An arginine, long and positively charged, stands on a helical surface of the target, stress-induced protein, among leucines, aromatic rings and other charged side chains. The binder is a nanobody of 115 residues.

Target sequence: MVGEQLETMDELLKLQAHLEKYQQIEMNEKDTCDKKELHFIRQEIYRTEVALKMLHEKFEEQTNSVIQSFATEKMISNLG

Starting nanobody: QVQLQESGGGLVQPGGSLRLSCAASGSIEHILFIGWYRQPPGKQREWVATIYGAGVQAYADSVKGRFAISRDNAKNTVYLQMNDLKPEDTAVYYCNAESRSSDSWGQGTQVTVSS

Co-folded model of the target and the binder:
Amino acid sequence: MVGEQLETMDELLKLQAHLEKYQQIEMNEKDTCDKKELHFIRQEIYRTEVALKMLHEKFEEQTNSVIQSFATEKMISNLG
Amino acid sequence: QVQLQESGGGLVQPGGSLRLSCAASGSIEHILFIGWYRQPPGKQREWVATIYGAGVQAYADSVKGRFAISRDNAKNTVYLQMNDLKPEDTAVYYCNAESRSSDSWGQGTQVTVSS
């Protein structure tokens, strides 16, 4: 569980950096590149935004699972 | 470095199915995500689908519901199952892997949908 959570966090950080890179490219090139190249850049932004949303939801699920495991262990130790 | 090898392309009739494979080798332990892109004849390359390390799958609107991306970690291979193929799906399909340090592309595999 914790290992999976850390892997998801690593991927989120990479995707955020990827998003920021492509947003900067779009801003710098929106007036200078042809329509085909701009379409590809915008598609990369869209793909990355969708992935970030989905991975944030996955990270929240993983976090809740870790929290529930800890709460269960604390309850058990308090009975001892 | 990551090396990618695509396979599974071919000629198929409209409504048919194909499964593309992307076998990864080399420094694969640092791959963060693997995706498929395609380049139709005379057009720009466009994104198709991506699978992420957490198991999340994302698709372009034009293929959603018809294509499915999956991964076999034991074989270090990503698959693109393409169903209900249309002439518009005709393209060279490229596999792409992004790692922490590099960005790798395969050689491409031709998919032709024609009656």
């Amino acid at each position: 569980m914790v290992g999976e959570q850390l892997e998801t966090m690593d991927e989120l950080l990479k995707l955020q950096a990827h998003l920021e890179k492509y947003q900067q490219i779009e801003m710098n090139e929106k007036d200078t590149c042809d329509k085909k190249e701009l379409h590809f850049i915008r598609q990369e932004i869209y793909r990355t935004e969708v992935a970030l949303k989905m991975l944030h939801e996955k990270f929240e699920e993983q976090t809740n699972s870790v929290i529930q495991s800890f709460a269960t262990e604390k309850m058990i130790s308090n009975l001892g | 470095q990551v090396q990618l090898q695509e396979s599974g392309g071919g000629l198929v009739q409209p409504g048919g199915s194909l499964r593309l494979s992307c076998a990864a080798s080399g420094s694969i332990e640092h791959i963060l995500f693997i995706g498929w892109y395609r380049q139709p004849p005379g057009k720009q390359r466009e994104w198709v689908a991506t699978i992420y390390g957490a198991g999340v799958q994302a698709y372009a609107d034009s293929v959603k519901g018809r294509f499915a991306i999956s991964r076999d970690n034991a074989k270090n291979t990503v698959y693109l199952q393409m169903n209900d193929l249309k002439p518009e799906d005709t393209a060279v399909y490229y596999c792409n892997a992004e790692s922490r340090s590099s960005d790798s592309w395969g050689q491409g595999t031709q998919v032709t949908v024609s009656s």

All structures here are computed, and every verdict on binding comes from a predicted score for the interface, not from a measurement. Residues are numbered sequentially along each chain, not by an antibody scheme. Each design mutates the incumbent, the best sequence so far, and is compared with it.

The first design combines L32V in CDR1 with Y52F in CDR2. Neither original residue has known partners, because the model cannot place the starting nanobody reliably. The pair is inferior by the score and is dropped. Placement remains uncertain, so contacts offer no explanation.

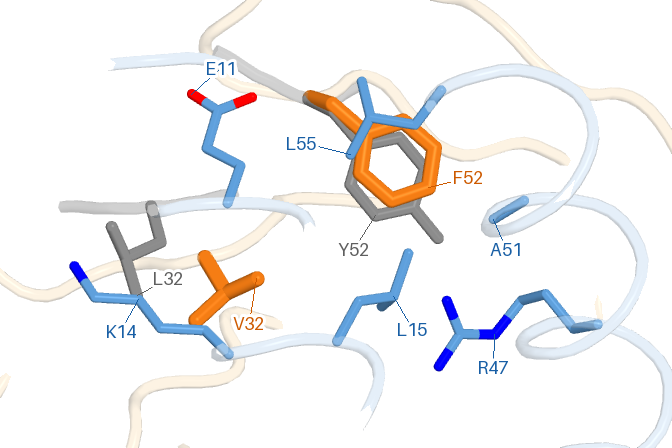
L32V and Y52F near target E11, K14, L15 and R47, with old side chains in gray, new ones in orange and target residues in blue. Throughout, dashed lines are the polar contacts of just the one model drawn; the description keeps to bonds found in a majority of the models.

Next, L32H alone puts a polar ring in place of the same leucine. Predicted affinity rises sharply, and this design becomes the incumbent. The nanobody now has a defined pose, with H32 against target K14. The ring may suit the lysine's hydrocarbon stem, though that hardly explains so large a change.

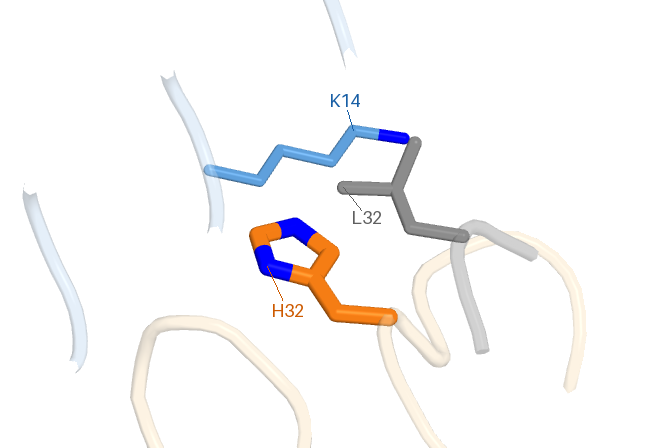
L32H beside target K14.

Y52V and D103M come together. Binder Y52 lies against target E11, L15 and A51 and hydrogen-bonds to target R47, while D103, in CDR3, only grazes target Y22. The pair is predicted to stabilize the complex and is carried forward. V52 keeps the L15 contact, and M103 finds target F40. Elsewhere, binder F33 and T50 reach R47 and binder A58 meets target V50, while binder G53, A54 and E98 lose contacts with target E11, T8 and H18, respectively. A smaller residue at 52 may let the nanobody reseat, and methionine suits an aromatic neighbor better than aspartate does, but neither mutation can claim the gain alone.

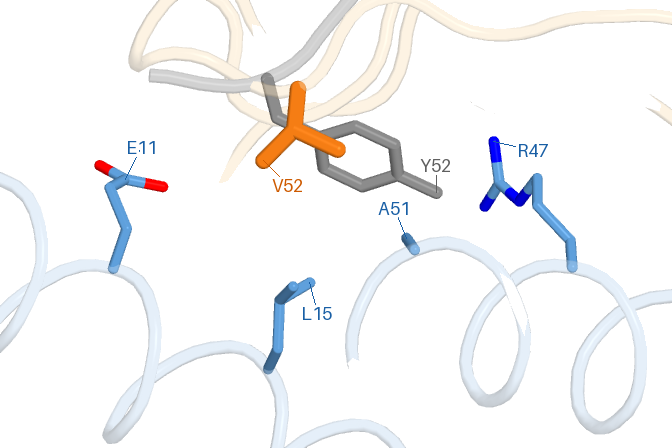
Y52V among target E11, L15, R47 and A51.

G53F adds a ring to a CDR2 glycine that just brushes target E11. By the model, this design is less likely to bind, and the glycine stays. F53 makes no more of E11, although binder Y37 and N96 gain contacts with target R47, and E98 with target H18. The contacts do not explain the loss; perhaps the loop needs glycine's backbone freedom.

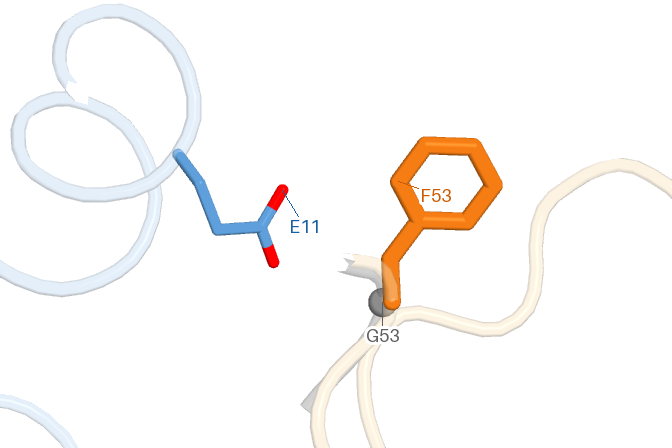
G53F near target E11.

The following design pairs F33Q with E98T. Binder F33 rests against target L15, H18 and R47, and E98, in CDR3, forms a salt bridge with R47 while lying near the like charge of target E44. Predicted affinity falls steeply, and both mutations are discarded. The model can no longer settle on a pose. Losing the aromatic surface, the salt bridge or both could be responsible.

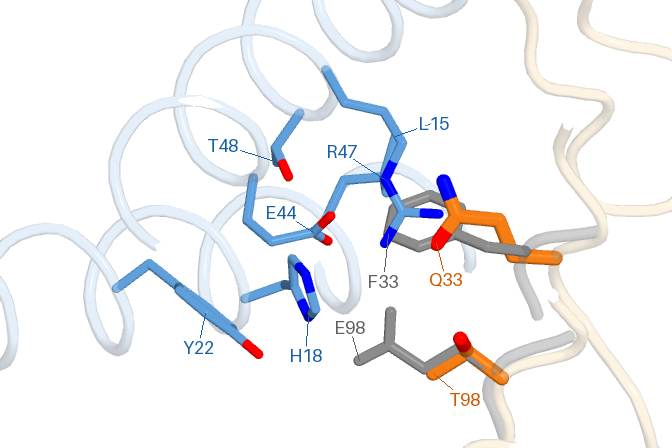
F33Q and E98T laid onto the incumbent's pose, near target L15, H18, E44 and R47.

M103V shortens the binder methionine that leans on target F40. The mutation is predicted to be deleterious and is not kept. V103 holds no lasting contact with the target, which suggests that this position needs reach as well as hydrophobicity.

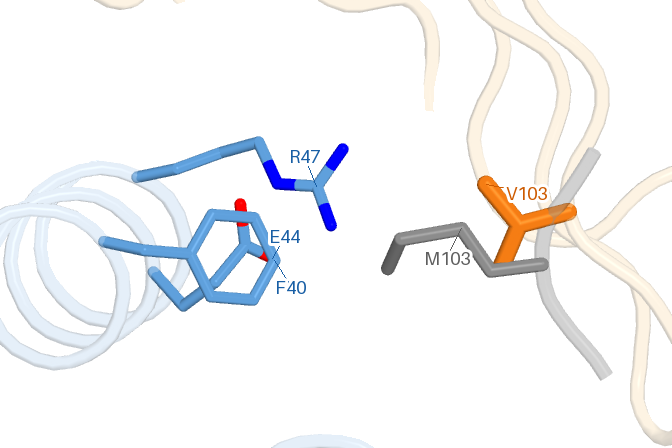
M103V with target F40, E44 and R47.

Now F33D is joined by Y59H. F33 is the binder ring against target L15, H18 and R47, whereas Y59, in CDR2, only skims target V50. This design is far inferior by the score, so the incumbent stands. D33 forms a salt bridge with R47, and H59 stays as peripheral as the tyrosine. The likelier cause is the lost ring, for which a charge pair seems a poor substitute, though Y59H may contribute.

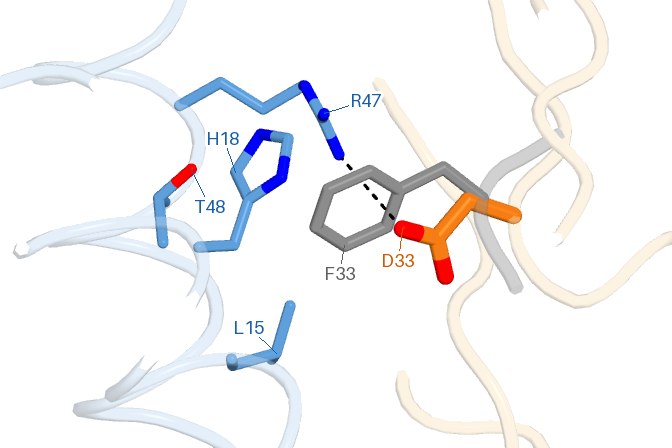
F33D among target L15, H18, R47 and T48.

F33N with E98F again replaces the binder's ring beside target L15 and its salt bridge to target R47, this time putting an aromatic at 98. The pair is predicted to destabilize the complex severely and is rejected. No reliable pose remains. Every polar replacement of F33 has accompanied a large loss, which points to a need for the ring, but each came with a second mutation.

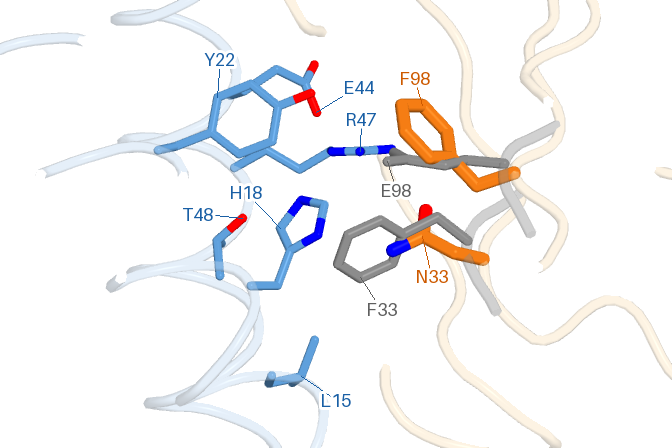
F33N and E98F laid onto the incumbent's pose, near target L15, H18, E44 and R47.

T50K changes a small CDR2 residue that sits against target R47. The result is much less likely to bind, by the model, and threonine is retained. Here a single mutation is enough to leave the pose undefined. Lysine probably crowds the site and brings a positive charge up against the arginine.

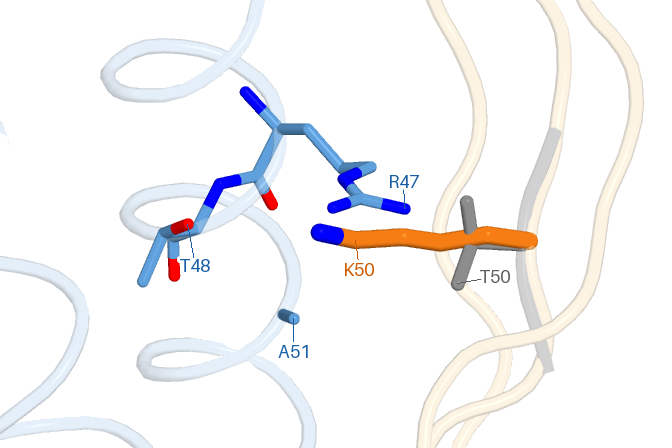
T50K laid onto the incumbent's pose, beside target R47, T48 and A51.

H32D and A54Y are tested together. Binder H32 now hydrogen-bonds to target E11 and touches L15, while binder A54 contacts E11 and hydrogen-bonds through its backbone to target K58. The combination is predicted to be neutral and is not adopted. D32 only brushes target K14, and Y54 scarcely meets E11. The old contacts appear dispensable, unless the two mutations offset each other.

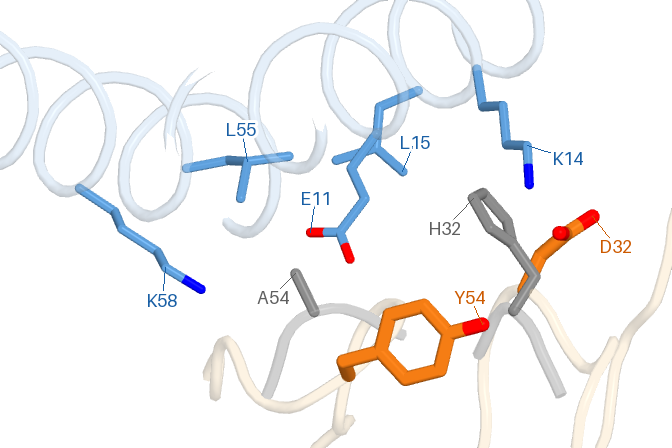
H32D and A54Y near target E11, K14, L15 and K58.

Another design couples A54F with Y59M, altering the binder alanine beside target E11 and K58 and the tyrosine at the fringe of target V50. Predicted affinity hardly moves, and the incumbent remains. F54 lies against target E7, M59 stays marginal, and binder N96 gains a hydrogen bond to target R47. Position 54 seems to have room for a ring but little use for one.

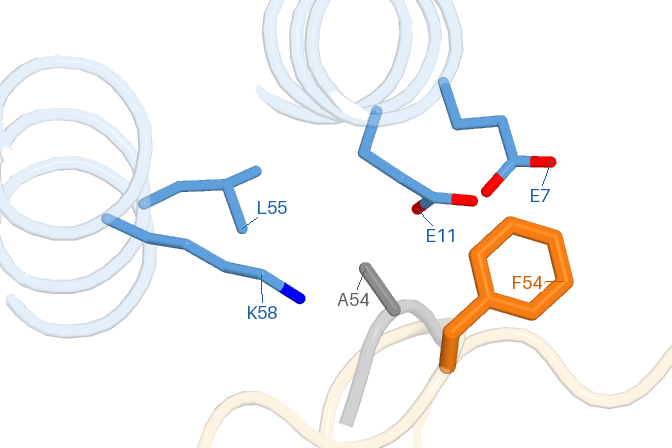
A54F with target E7, E11, L55 and K58.

Y59I, on its own, replaces the binder tyrosine that grazes target V50. The design is about level by the score and is set aside. I59 is just as remote, so this side chain probably contributes little to the interface.

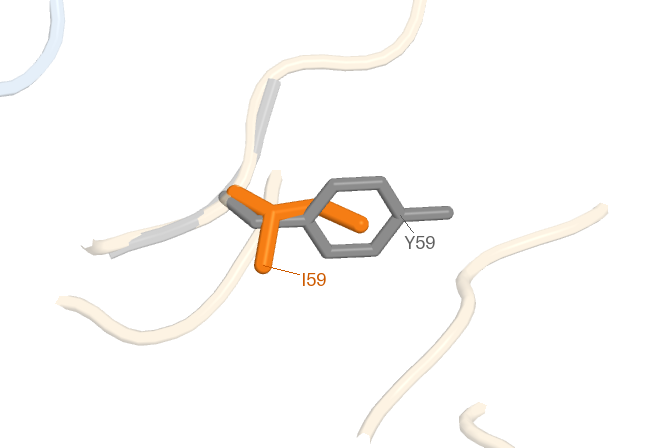
Y59I, with no target residue close enough to be drawn.

V56I enlarges a CDR2 valine nestled against target M54, L55 and K58. This mutation is predicted to leave stability essentially unchanged, and valine stays. I56 keeps the same partners, although the backbone hydrogen bond from binder A54 to K58 disappears. The largely hydrophobic patch apparently accepts either branched side chain.

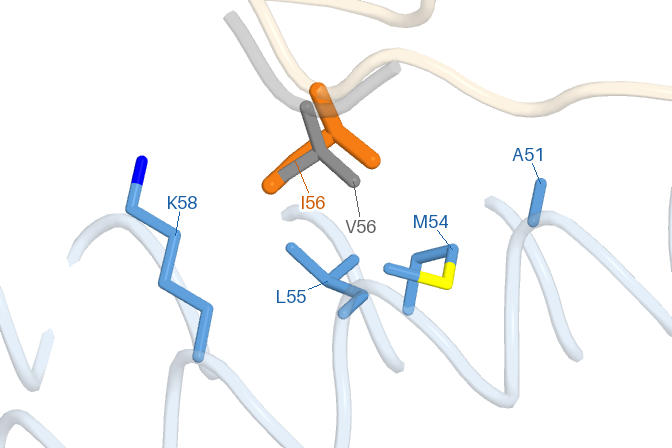
V56I against target M54, L55 and K58.

A58V enlarges the CDR2 alanine that touches target V50 and A51. Predicted affinity falls, so the mutation is dropped. V58 keeps both partners and adds target M54. More contact need not mean a better fit: a branched side chain may be too bulky this close to the helix.

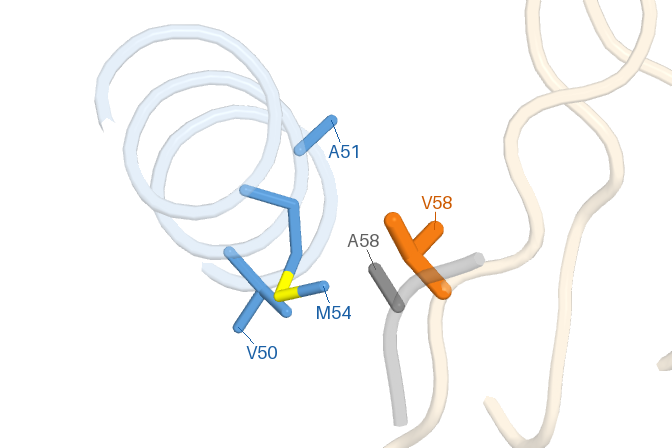
A58V against target V50, A51 and M54.

H32L restores the binder's original leucine, removing the histidine that hydrogen-bonds to target E11 and touches L15. The mutation is predicted to be beneficial and gives a new incumbent. L32 lies against target H18, and binder V52 gains target A51. At target R47, binder T50 gains a hydrogen bond, while Y37 trades its hydrogen bond for close packing. The exchange that earlier cost the model its preference for leucine now runs the other way, so the best residue at 32 depends on context. Plausibly, leucine fits against H18 once Y52V and D103M are in place.

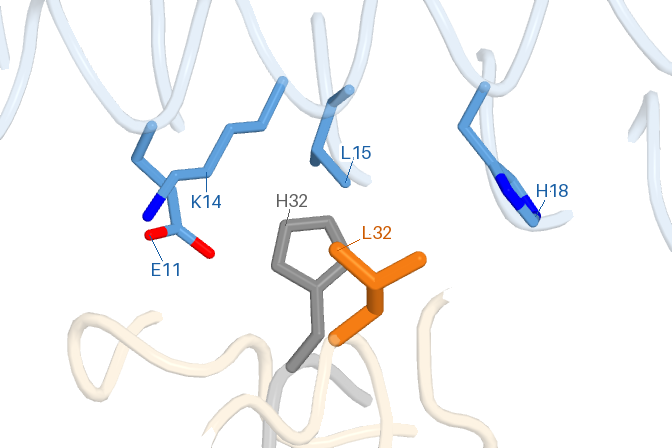
H32L among target E11, K14, L15 and H18.

G53F is then tried on this background, where the binder glycine again only brushes target E11. It is predicted to destabilize the complex and is discarded. F53 makes a backbone hydrogen bond to E11, binder E98 reaches target H18, and the backbone of binder R100 bonds to target K21, but V52 loses target L15 and A51. With losses on both backgrounds, bulk at 53 seems to disturb the loop.

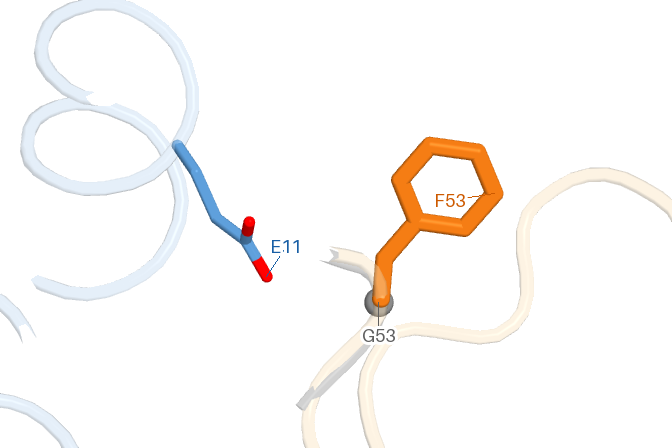
G53F beside target E11.

The best design overall is the one produced by H32L. It differs from the start only by Y52V and D103M, yet it is far superior by the score and has a confidently modelled interface.

Final nanobody: QVQLQESGGGLVQPGGSLRLSCAASGSIEHILFIGWYRQPPGKQREWVATIVGAGVQAYADSVKGRFAISRDNAKNTVYLQMNDLKPEDTAVYYCNAESRSSMSWGQGTQVTVSS

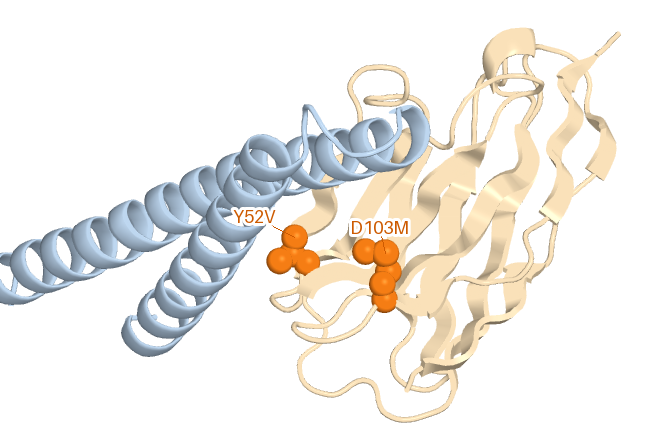
The whole final complex, with the target in pale blue, the binder in pale orange and the side chains that differ from the start as orange spheres.

On this target, the predictions favor a binder that surrounds R47. Binder F33 supplies an aromatic face that also covers target L15, H18, T48 and A51. Binder T50 and N96 offer hydrogen bonds to the arginine, and E98 an opposite charge. The framework takes part too, though it was never varied: binder Y37 and W47 flank the arginine, and Y37 and W105 meet target F40.

Around that center, the predictions favor hydrophobic side chains of the appropriate size. These are a long methionine at binder 103 for target F40, valine at 52 for target L15 and A51, and valine or isoleucine at 56 for target M54 and L55. In this setting, leucine at 32 suits target H18. Binder positions 54 and 59 appear tolerant but offer no predicted gain.

The model disfavors lysine at binder 50, phenylalanine at 53, and valine at either 58 or 103. Polar residues at 33 and loss of the acid at 98 are also best avoided, with the caution that neither was tested alone.